Nanobody substitutions against an AraC family transcriptional regulator from Clostridium perfringens

Target sequence: MVREIINYLKENYKEEISIDHICNHVAFSKYYTCRTFKKVTGQTILDYINHIRCINARNLILYNGYTISESAYKSGFNNLSYFSKTYKKYMGLLPSEEKNT

Starting nanobody, numbered sequentially along the chain: QVQLQESGGGLVQAGGSLRVSCAASGRTFGSFAMAWFRQAPGKEREFLAAMILFVFEQYGDSVRGRFTISRDYAKNSVDLQLDGLRPEDTAVYYCAASRGPILRLKPSEFDYWGQGTQVTVSS

Here is the predicted structure of the unmutated complex.
């Protein structure tokens, strides 16, 4: 189950994702899916998605020449304030600080 | 506590292939990243490849297109397929794992290390 969820996220993180779609994909209840995923990975499904999105955005900023705004939207974020806050949470610095270090 | 054990090293002729494997035990399942480095005598450890969040593969420039990292969830292992080997690939190959985010893929960002496996490529 957890491998199937991670594979689903790998293919879909740039798009809008719902917990209901993930549960239908793996054919388990919402409660069991969320509980098992957190138990195995140490993170909620939402946290894992945001983490993946932040890694993708970092690669776009540092290695692919995209702006911070372009990188956020191409990674599946739809709000720049939320992106910046989430990015600092997982990457340890703001997106604007990446090229200054 | 986490323990990493490399295997699959050995002697191979130039142009040949090897597969090195990193078995993890303990609490590494769910690690942010697992990576391979190598160190030749008198040189610094060189980044080769990483598997980040089991989603992203990243490769060092010197090995891009020749080495392939893969994850075996059932065995809790991370493998590196070494193809097109050259004498300059001779080194001790190390597996590493992190508990936290990886910013620059530097050795200092990895919390756990294996003891290494020797790969020797003859001309």
């Amino acid at each position: 189950m957890v491998r199937e969820i991670i594979n689903y996220l790998k293919e879909n993180y740039k798009e809008e994702i719902s917990i209901d779609h993930i549960c239908n994909h793996v054919a388990f209840s919402k409660y069991y899916t969320c509980r098992t995923f957190k138990k195995v990975t140490g993170q909620t499904i939402l946290d894992y998605i945001n983490h993946i999105r932040c890694i993708n955005a970092r690669n776009l900023i540092l290695y692919n020449g995209y702006t911070i705004s372009e990188s956020a939207y191409k990674s599946g974020f739809n709000n720049l304030s939320y992106f910046s806050k989430t990015y600092k949470k997982y990457m340890g610095l703001l997106p604007s600080e990446e090229k200054n270090t | 506590q986490v323990q990493l054990q490399e295997s699959g090293g050995g002697l191979v002729q130039a142009g040949g292939s090897l597969r090195v494997s990193c078995a993890a035990s303990g609490r590494t399942f769910g690690s942010f990243a697992m990576a391979w480095f190598r160190q030749a005598p008198g040189k610094e450890r060189e980044f080769l490849a990483a598997m980040i969040l089991f989603v992203f593969e990243q490769y060092g420039d010197s090995v891009r297109g020749r080495f392939t990292i893969s994850r075996d969830y059932a065995k809790n292992s991370v493998d590196l397929q070494l193809d097109g080997l050259r004498p300059e690939d001779t080194a001790v190959y190390y597996c590493a794992a992190s508990r936290g985010p990886i910013l620059r893929l530097k050795p200092s960002e990895f919390d756990y290390w294996g003891q290494g496996t020797q790969v020797t490529v003859s001309s």

All structures and binding effects described here were predicted by computation, and none was measured.

Trial 1 changed the binder's Phe56 to Ala, Leu103 to Gly and Arg104 to Phe. Predicted affinity was far lower than for the starting design, which served as the parent sequence. Phe56, in CDR2, had rested against target Ile52, Ile55 and Asn56. In CDR3, Leu103 had met target Met91 and hydrogen-bonded through its backbone to target Arg58, while Arg104 made only glancing contact. The variant could not be placed reliably on the target, plausibly because Ala and Gly removed hydrophobic surface from both loops at once.

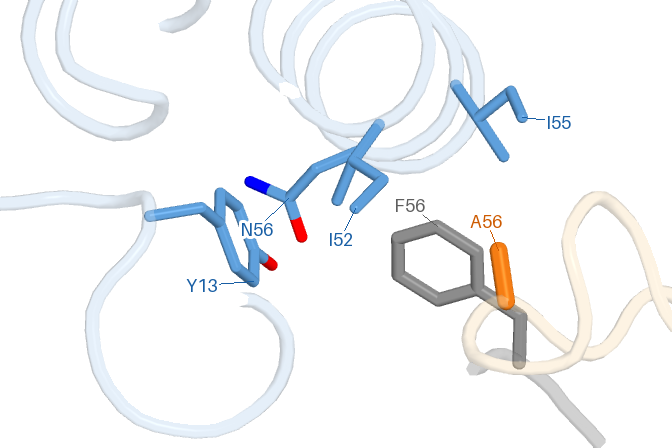
Binder Phe56 to Ala near target Tyr13, Ile52, Ile55 and Asn56, with the old side chain in gray, the new one in orange and target residues in blue. These views use one predicted model apiece and draw its polar contacts as dashes; the discussion ignores those that don't recur across predictions.

Trial 2 combined Phe32 to Met, Phe56 to Tyr and Gln58 to Phe, and was predicted to be severely damaging. Binder Phe32, in CDR1, had lain against target His51 and Ile55, whereas binder Gln58 only grazed target Asn59. No dependable binding arrangement emerged. Losing the rigid ring at 32 or adding a hydroxyl beside the target's isoleucines could have been costly, but the effects were not separated.

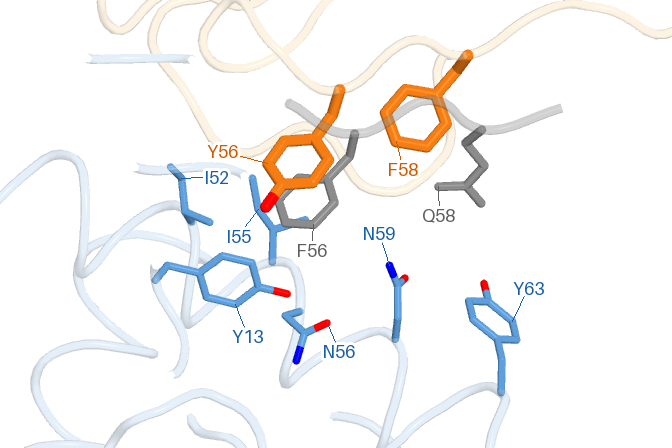
Binder Phe56 to Tyr and Gln58 to Phe, with target Ile52, Ile55, Asn56 and Asn59.

In trial 3, Leu53 to Gln with Leu103 to Ile ranked far lower than the parent sequence. Binder Leu53, in CDR2, had sat among the helical target residues Tyr48, His51, Ile52 and Ile55, with a backbone hydrogen bond to Tyr48. The variant's position on the target was uncertain. A polar amide probably suited this largely hydrophobic patch poorly, although the altered branching at 103 may also have mattered.

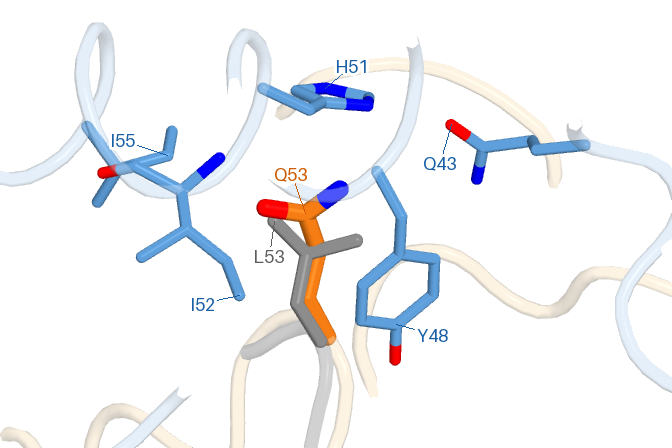
Binder Leu53 to Gln, overlaid on the parent complex, with target Tyr48, His51, Ile52 and Ile55.

Trial 4 introduced Leu53 to Ile, Phe56 to Met and Arg104 to Gln. The result was expected to be a much weaker binder, and no trustworthy complex was obtained. Both CDR2 residues stayed hydrophobic, but Ile branches closer to the backbone than Leu, and Met lacks a flat ring. This hinted that the surface around target Ile52 and Ile55 required particular shapes, though the change at 104 could not be discounted.

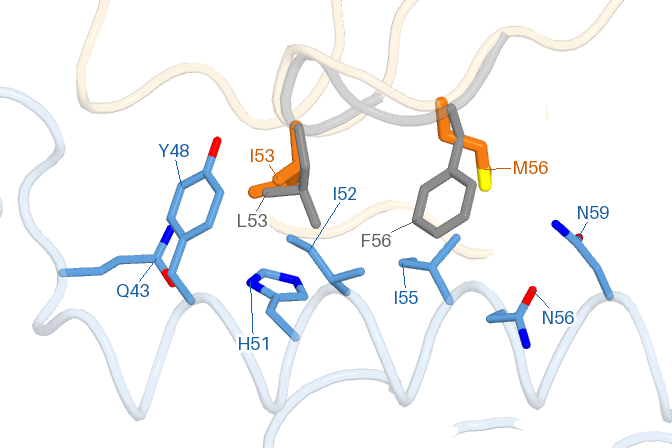
Binder Leu53 to Ile and Phe56 to Met, overlaid on the parent complex, with target Tyr48, His51, Ile52, Ile55 and Asn56.

With Val55 to Asp, Phe56 to Met and Leu103 to Glu in trial 5, predicted affinity decreased sharply. Binder Val55 had touched target Lys10 and Ile52. Acidic residues might in principle pair with target Lys10 and Arg58, but the model gave no settled arrangement to support this. Stripping water from two carboxylates at formerly hydrophobic contacts may have outweighed any attraction.

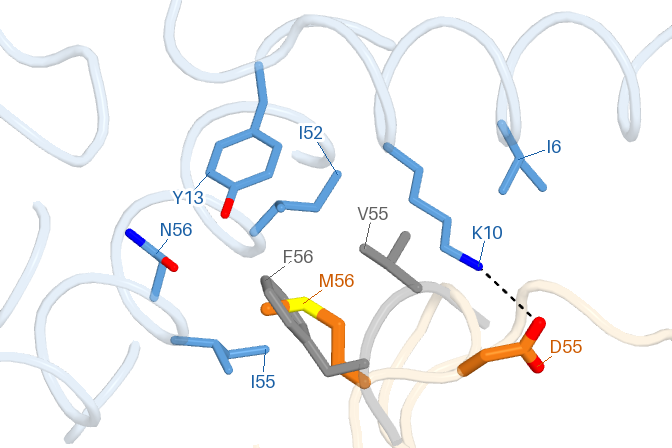
Binder Val55 to Asp and Phe56 to Met, with target Lys10, Tyr13, Ile52 and Ile55.

Trial 6 paired Phe54 to Arg with Phe56 to Ser and ranked far lower. Binder Phe54 had only brushed target Ile6 and Tyr48, so the more obvious loss was the ring at 56, which small, polar Ser could hardly replace. The variant had no well-defined placement, and a new charge near the target's hydrophobic residues may have added to the penalty.

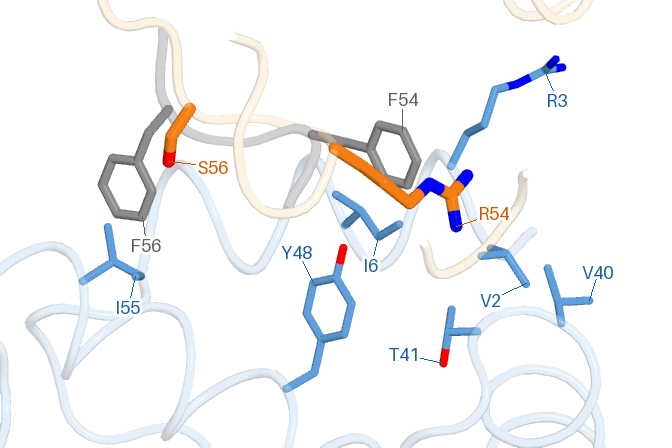
Binder Phe54 to Arg and Phe56 to Ser, overlaid on the parent complex, with target Ile6, Tyr48 and Ile55.

Trial 7, Phe56 to Met with Leu103 to His, was predicted to be damaging. Met56 kept the contacts with target Ile52, Ile55 and Asn56 and also reached Lys10. His103 gave up target Met91 and the backbone hydrogen bond to Arg58, instead touching Tyr90 and Gly92 and bonding to the Tyr90 backbone.

The nanobody also shifted. Its Val55 exchanged target Ile52 for Ile6, its Pro101 left target Tyr90, and its Gln58 gained contact with target Ile55 and a hydrogen bond to Asn59. The new interactions apparently did not compensate for those lost.

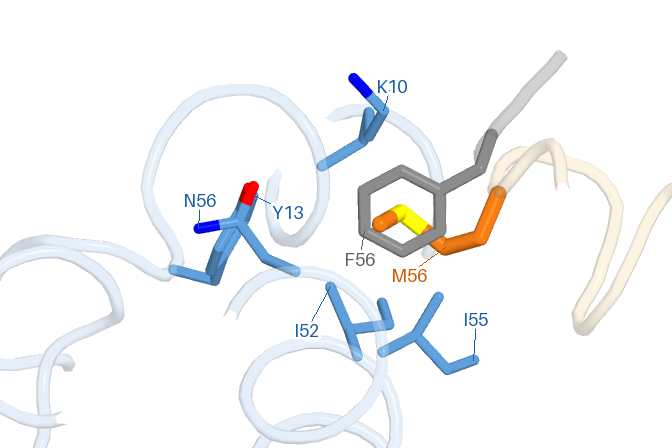
Binder Phe56 to Met, with target Lys10, Tyr13, Ile52, Ile55 and Asn56.

Trial 8 made three CDR3 substitutions, Ile102 to Thr, Leu103 to Gly and Lys106 to Arg, and predicted affinity was much lower. Neither Ile102 nor Lys106 had held a steady contact with the target, which made Gly103 the likeliest cause of the poorly defined complex. Glycine offers no side chain to target Met91 and could loosen the backbone that bonded to target Arg58.

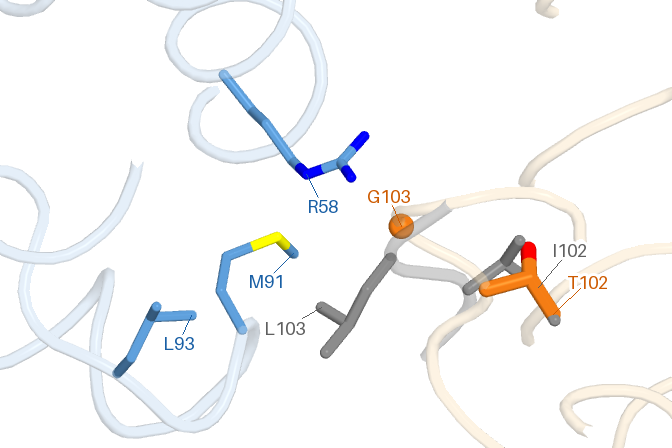
Binder Ile102 to Thr and Leu103 to Gly, overlaid on the parent complex, with target Arg58, Met91 and Leu93.

The substitutions in trial 9 were Phe29 to Tyr, Phe54 to Leu and Leu103 to Glu, together expected to give a far weaker binder. Binder Phe29, in CDR1, had leaned on target Val40, and Phe54 had been peripheral. The variant could not be positioned with certainty. As in trial 5, an acid replaced the leucine beside target Met91, making Glu103 a suspect without isolating it.

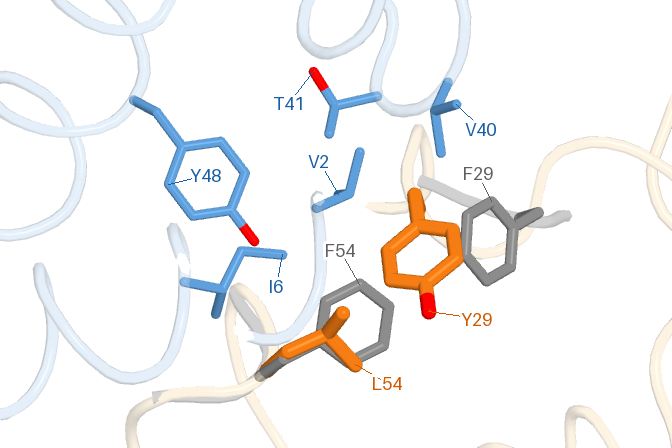
Binder Phe29 to Tyr and Phe54 to Leu, with target Val2, Ile6, Val40 and Tyr48.

Trial 10 changed Phe29 to Trp and Phe56 to Leu. The pair was predicted to be highly damaging and yielded no reliable complex. The larger indole may have crowded target Val40, or Leu may have covered target Ile52, Ile55 and Asn56 less well than a ring. Keeping both positions hydrophobic was not enough.

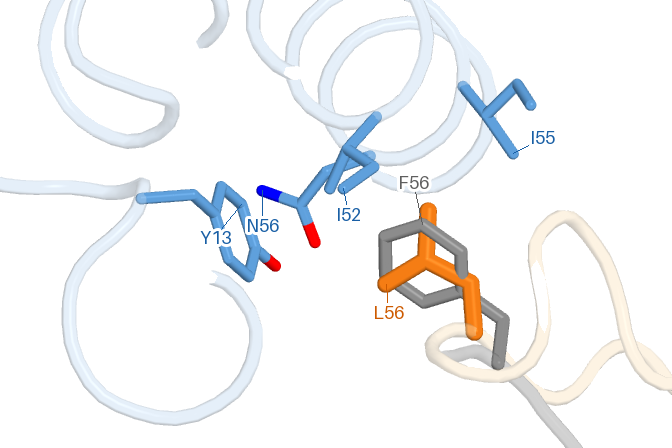
Binder Phe56 to Leu, with target Tyr13, Ile52, Ile55 and Asn56.

In trial 11, the binder's Ile52 to Ala, Phe56 to Tyr and Leu103 to Tyr ranked far lower. Binder Ile52 had made only marginal contact with target Ile55, though it may have supported CDR2. The tyrosines added bulk and hydroxyls where the binder had met target Ile52, Ile55 and Met91. With the variant's placement unresolved, crowding and lost support both remained possible explanations.

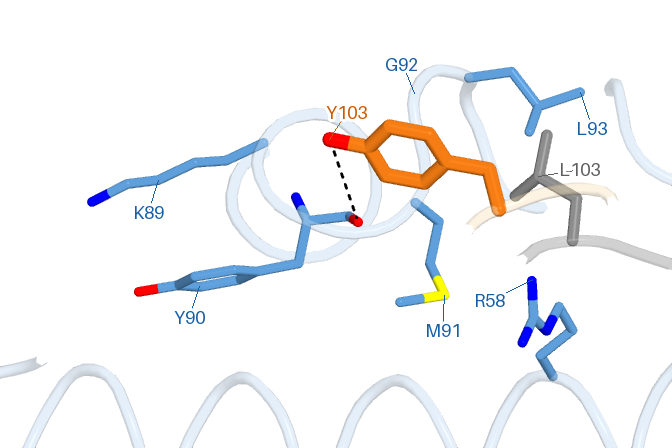
Binder Leu103 to Tyr, with target Arg58, Tyr90, Met91 and Gly92.

Trial 12 brought together Phe54 to Trp, Gly100 to Ser and Leu103 to Lys. Predicted affinity increased, and this variant became the parent sequence. Lys103 preserved the backbone hydrogen bond to target Arg58 and the contact with Met91, and also reached Gly92 in a target loop. Its long aliphatic stem could plausibly stand in for leucine while leaving the charge exposed to water.

Trp54 still only skimmed target Ile6 and Tyr48, and Ser100, like the glycine before it, had no steady contact. Elsewhere, binder Phe29 gained target Val2 and Arg3, and Pro101 moved from target Tyr90 to His51. The gain could not be assigned to any single substitution.

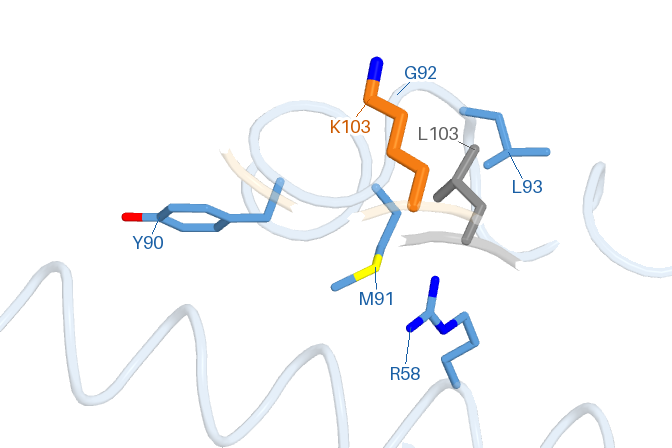
Binder Leu103 to Lys, with target Arg58, Tyr90, Met91 and Gly92.

Trial 13 applied Leu53 to Ile, Phe56 to Ile and Ile102 to Ala, and predicted affinity was far lower than for the new parent sequence. In that parent, Phe56 touched target Tyr13 as well as Ile52, Ile55 and Asn56, while Ile102 just grazed target Arg58. No convincing complex formed in the model. Two beta-branched side chains may have fitted the target's helix poorly or altered the shape of CDR2.

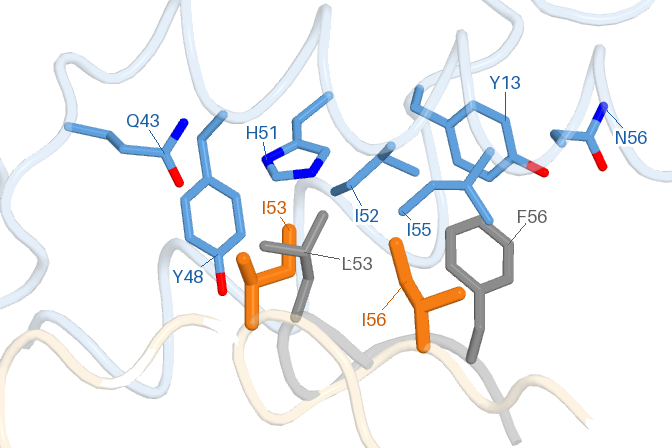
Binder Leu53 to Ile and Phe56 to Ile, with target Tyr13, Tyr48, Ile52 and Ile55.

Trial 14 substituted Leu53 to Thr, Val55 to Asp and Phe56 to Asn. This variant was expected to be a much weaker binder, and where it would sit was unclear. All three original residues had touched target Ile52, so making them polar or charged probably removed the hydrophobic center of the interface.

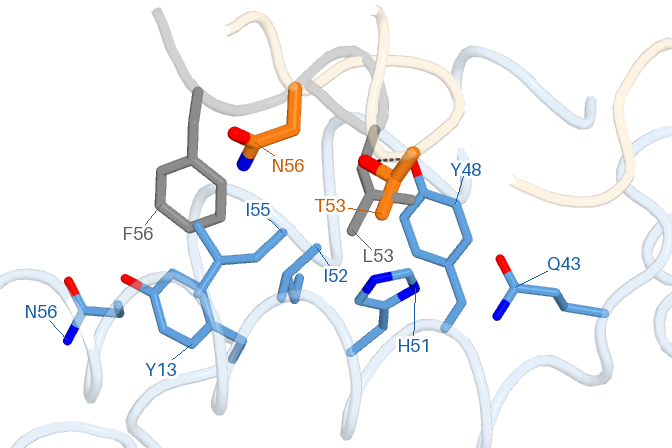
Binder Leu53 to Thr and Phe56 to Asn, with target Tyr13, Tyr48, Ile52 and Ile55.

Trial 15 combined the binder's Phe29 to Tyr and Ile52 to Leu. The pair was predicted to be advantageous and was carried forward in the parent sequence. Tyr29 kept the contacts that Phe29 had by then with target Val2, Arg3, Ile6 and Val40. Binder Leu52 lay firmly against target Ile55, which the isoleucine had only brushed. That closer fit was a plausible source of the gain, although neither substitution was tried alone. The result also suggested that Tyr29 had not been the main problem in trial 9.

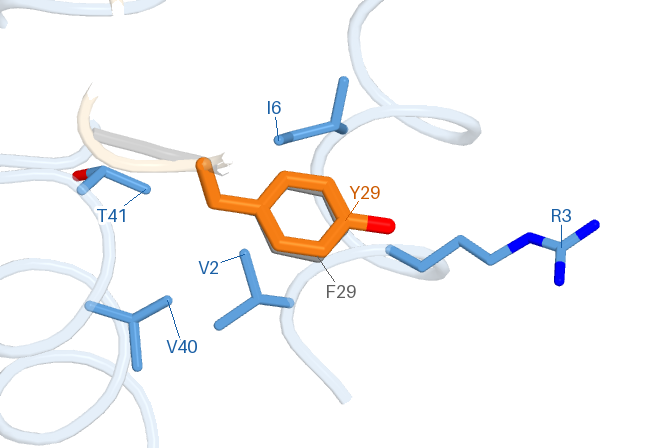
Binder Phe29 to Tyr, with target Val2, Arg3, Ile6 and Val40.

In trial 16, Leu53 to Pro and Phe56 to Trp caused a steep decrease in predicted affinity, and the variant could not be seated reliably. Proline constrains the backbone and lacks an amide hydrogen, so it may have disrupted the hydrogen bond from binder position 53 to target Tyr48. Trp may also have been too large for the space by target Tyr13, Ile52 and Ile55.

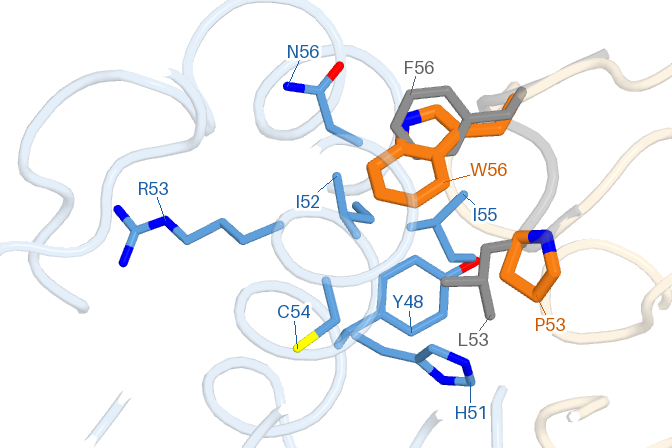
Binder Leu53 to Pro and Phe56 to Trp, overlaid on the parent complex, with target Tyr48, His51, Ile52, Ile55 and Asn56.

Trial 17 paired Leu53 to Ile with Pro101 to Ile and ranked far lower. Ile53 retained the backbone hydrogen bond to target Tyr48 and the contacts with Tyr48, His51, Ile52 and Ile55, while Ile101 touched target Tyr90 in place of His51. These contacts did not explain so large a drop. A poorer fit at 53 or the loss of proline's restraint on CDR3 could have contributed.

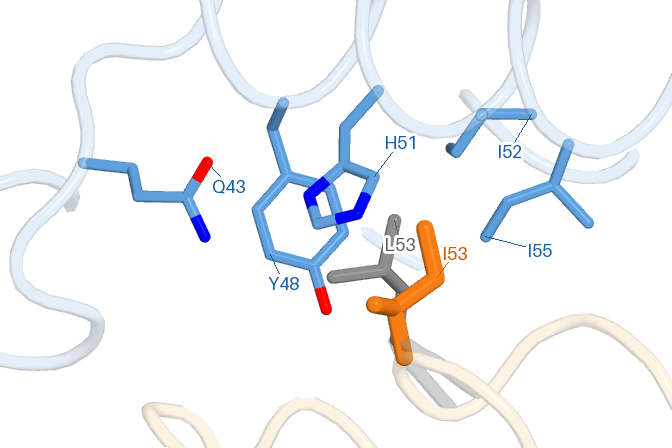
Binder Leu53 to Ile, with target Gln43, Tyr48, His51, Ile52 and Ile55.

The best design was that of trial 15, which carried Phe29 to Tyr, Ile52 to Leu, Phe54 to Trp, Gly100 to Ser and Leu103 to Lys. It ranked far higher than the starting nanobody, and its interface was predicted with confidence.

Its sequence: QVQLQESGGGLVQAGGSLRVSCAASGRTYGSFAMAWFRQAPGKEREFLAAMLLWVFEQYGDSVRGRFTISRDYAKNSVDLQLDGLRPEDTAVYYCAASRSPIKRLKPSEFDYWGQGTQVTVSS

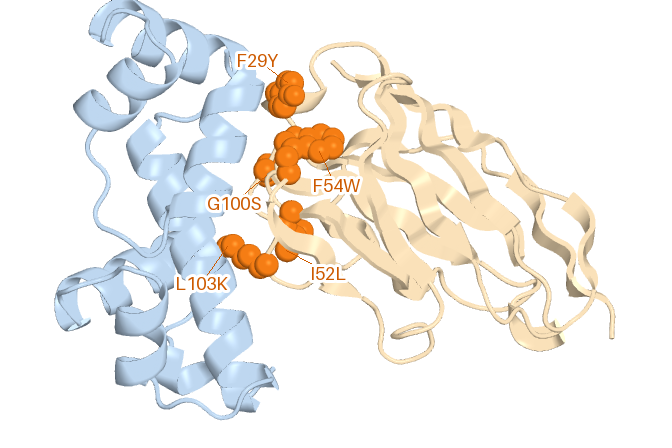
The whole final complex, with the target in pale blue, the binder in pale orange and side chains that differ from the start as orange spheres.

The predictions favored a hydrophobic CDR2 fitted closely to the target helix bearing Tyr48, His51, Ile52 and Ile55. Binder Leu53 supplied central contacts and a backbone hydrogen bond, and Phe56 supplied a ring reaching target Tyr13 and Asn56. Beside them, binder Leu52 met target Ile55, and Val55 met target Lys10 and Ile52. Every variant that replaced Leu53 or Phe56 ranked lower, even with similar side chains, although each also carried other substitutions.

Around this center, the favored design had an aromatic Tyr29 against target Val2, Arg3, Ile6 and Val40, Phe32 against target Gln43 and His51, and framework Tyr73 against target Arg3. In CDR3, Pro101 met target His51, and the long side chain of Lys103 reached target Met91 and Gly92 while its backbone bonded to Arg58. Binder Arg104 lay near the like-charged target Arg58, a possible liability that was never tested alone.

The predictions argued against polar or reshaped side chains at binder positions 53 and 56, Asp at 55, and Gly, Glu or rings at 103. They favored preserving the CDR2 center and both backbone hydrogen bonds while refining the residues around them.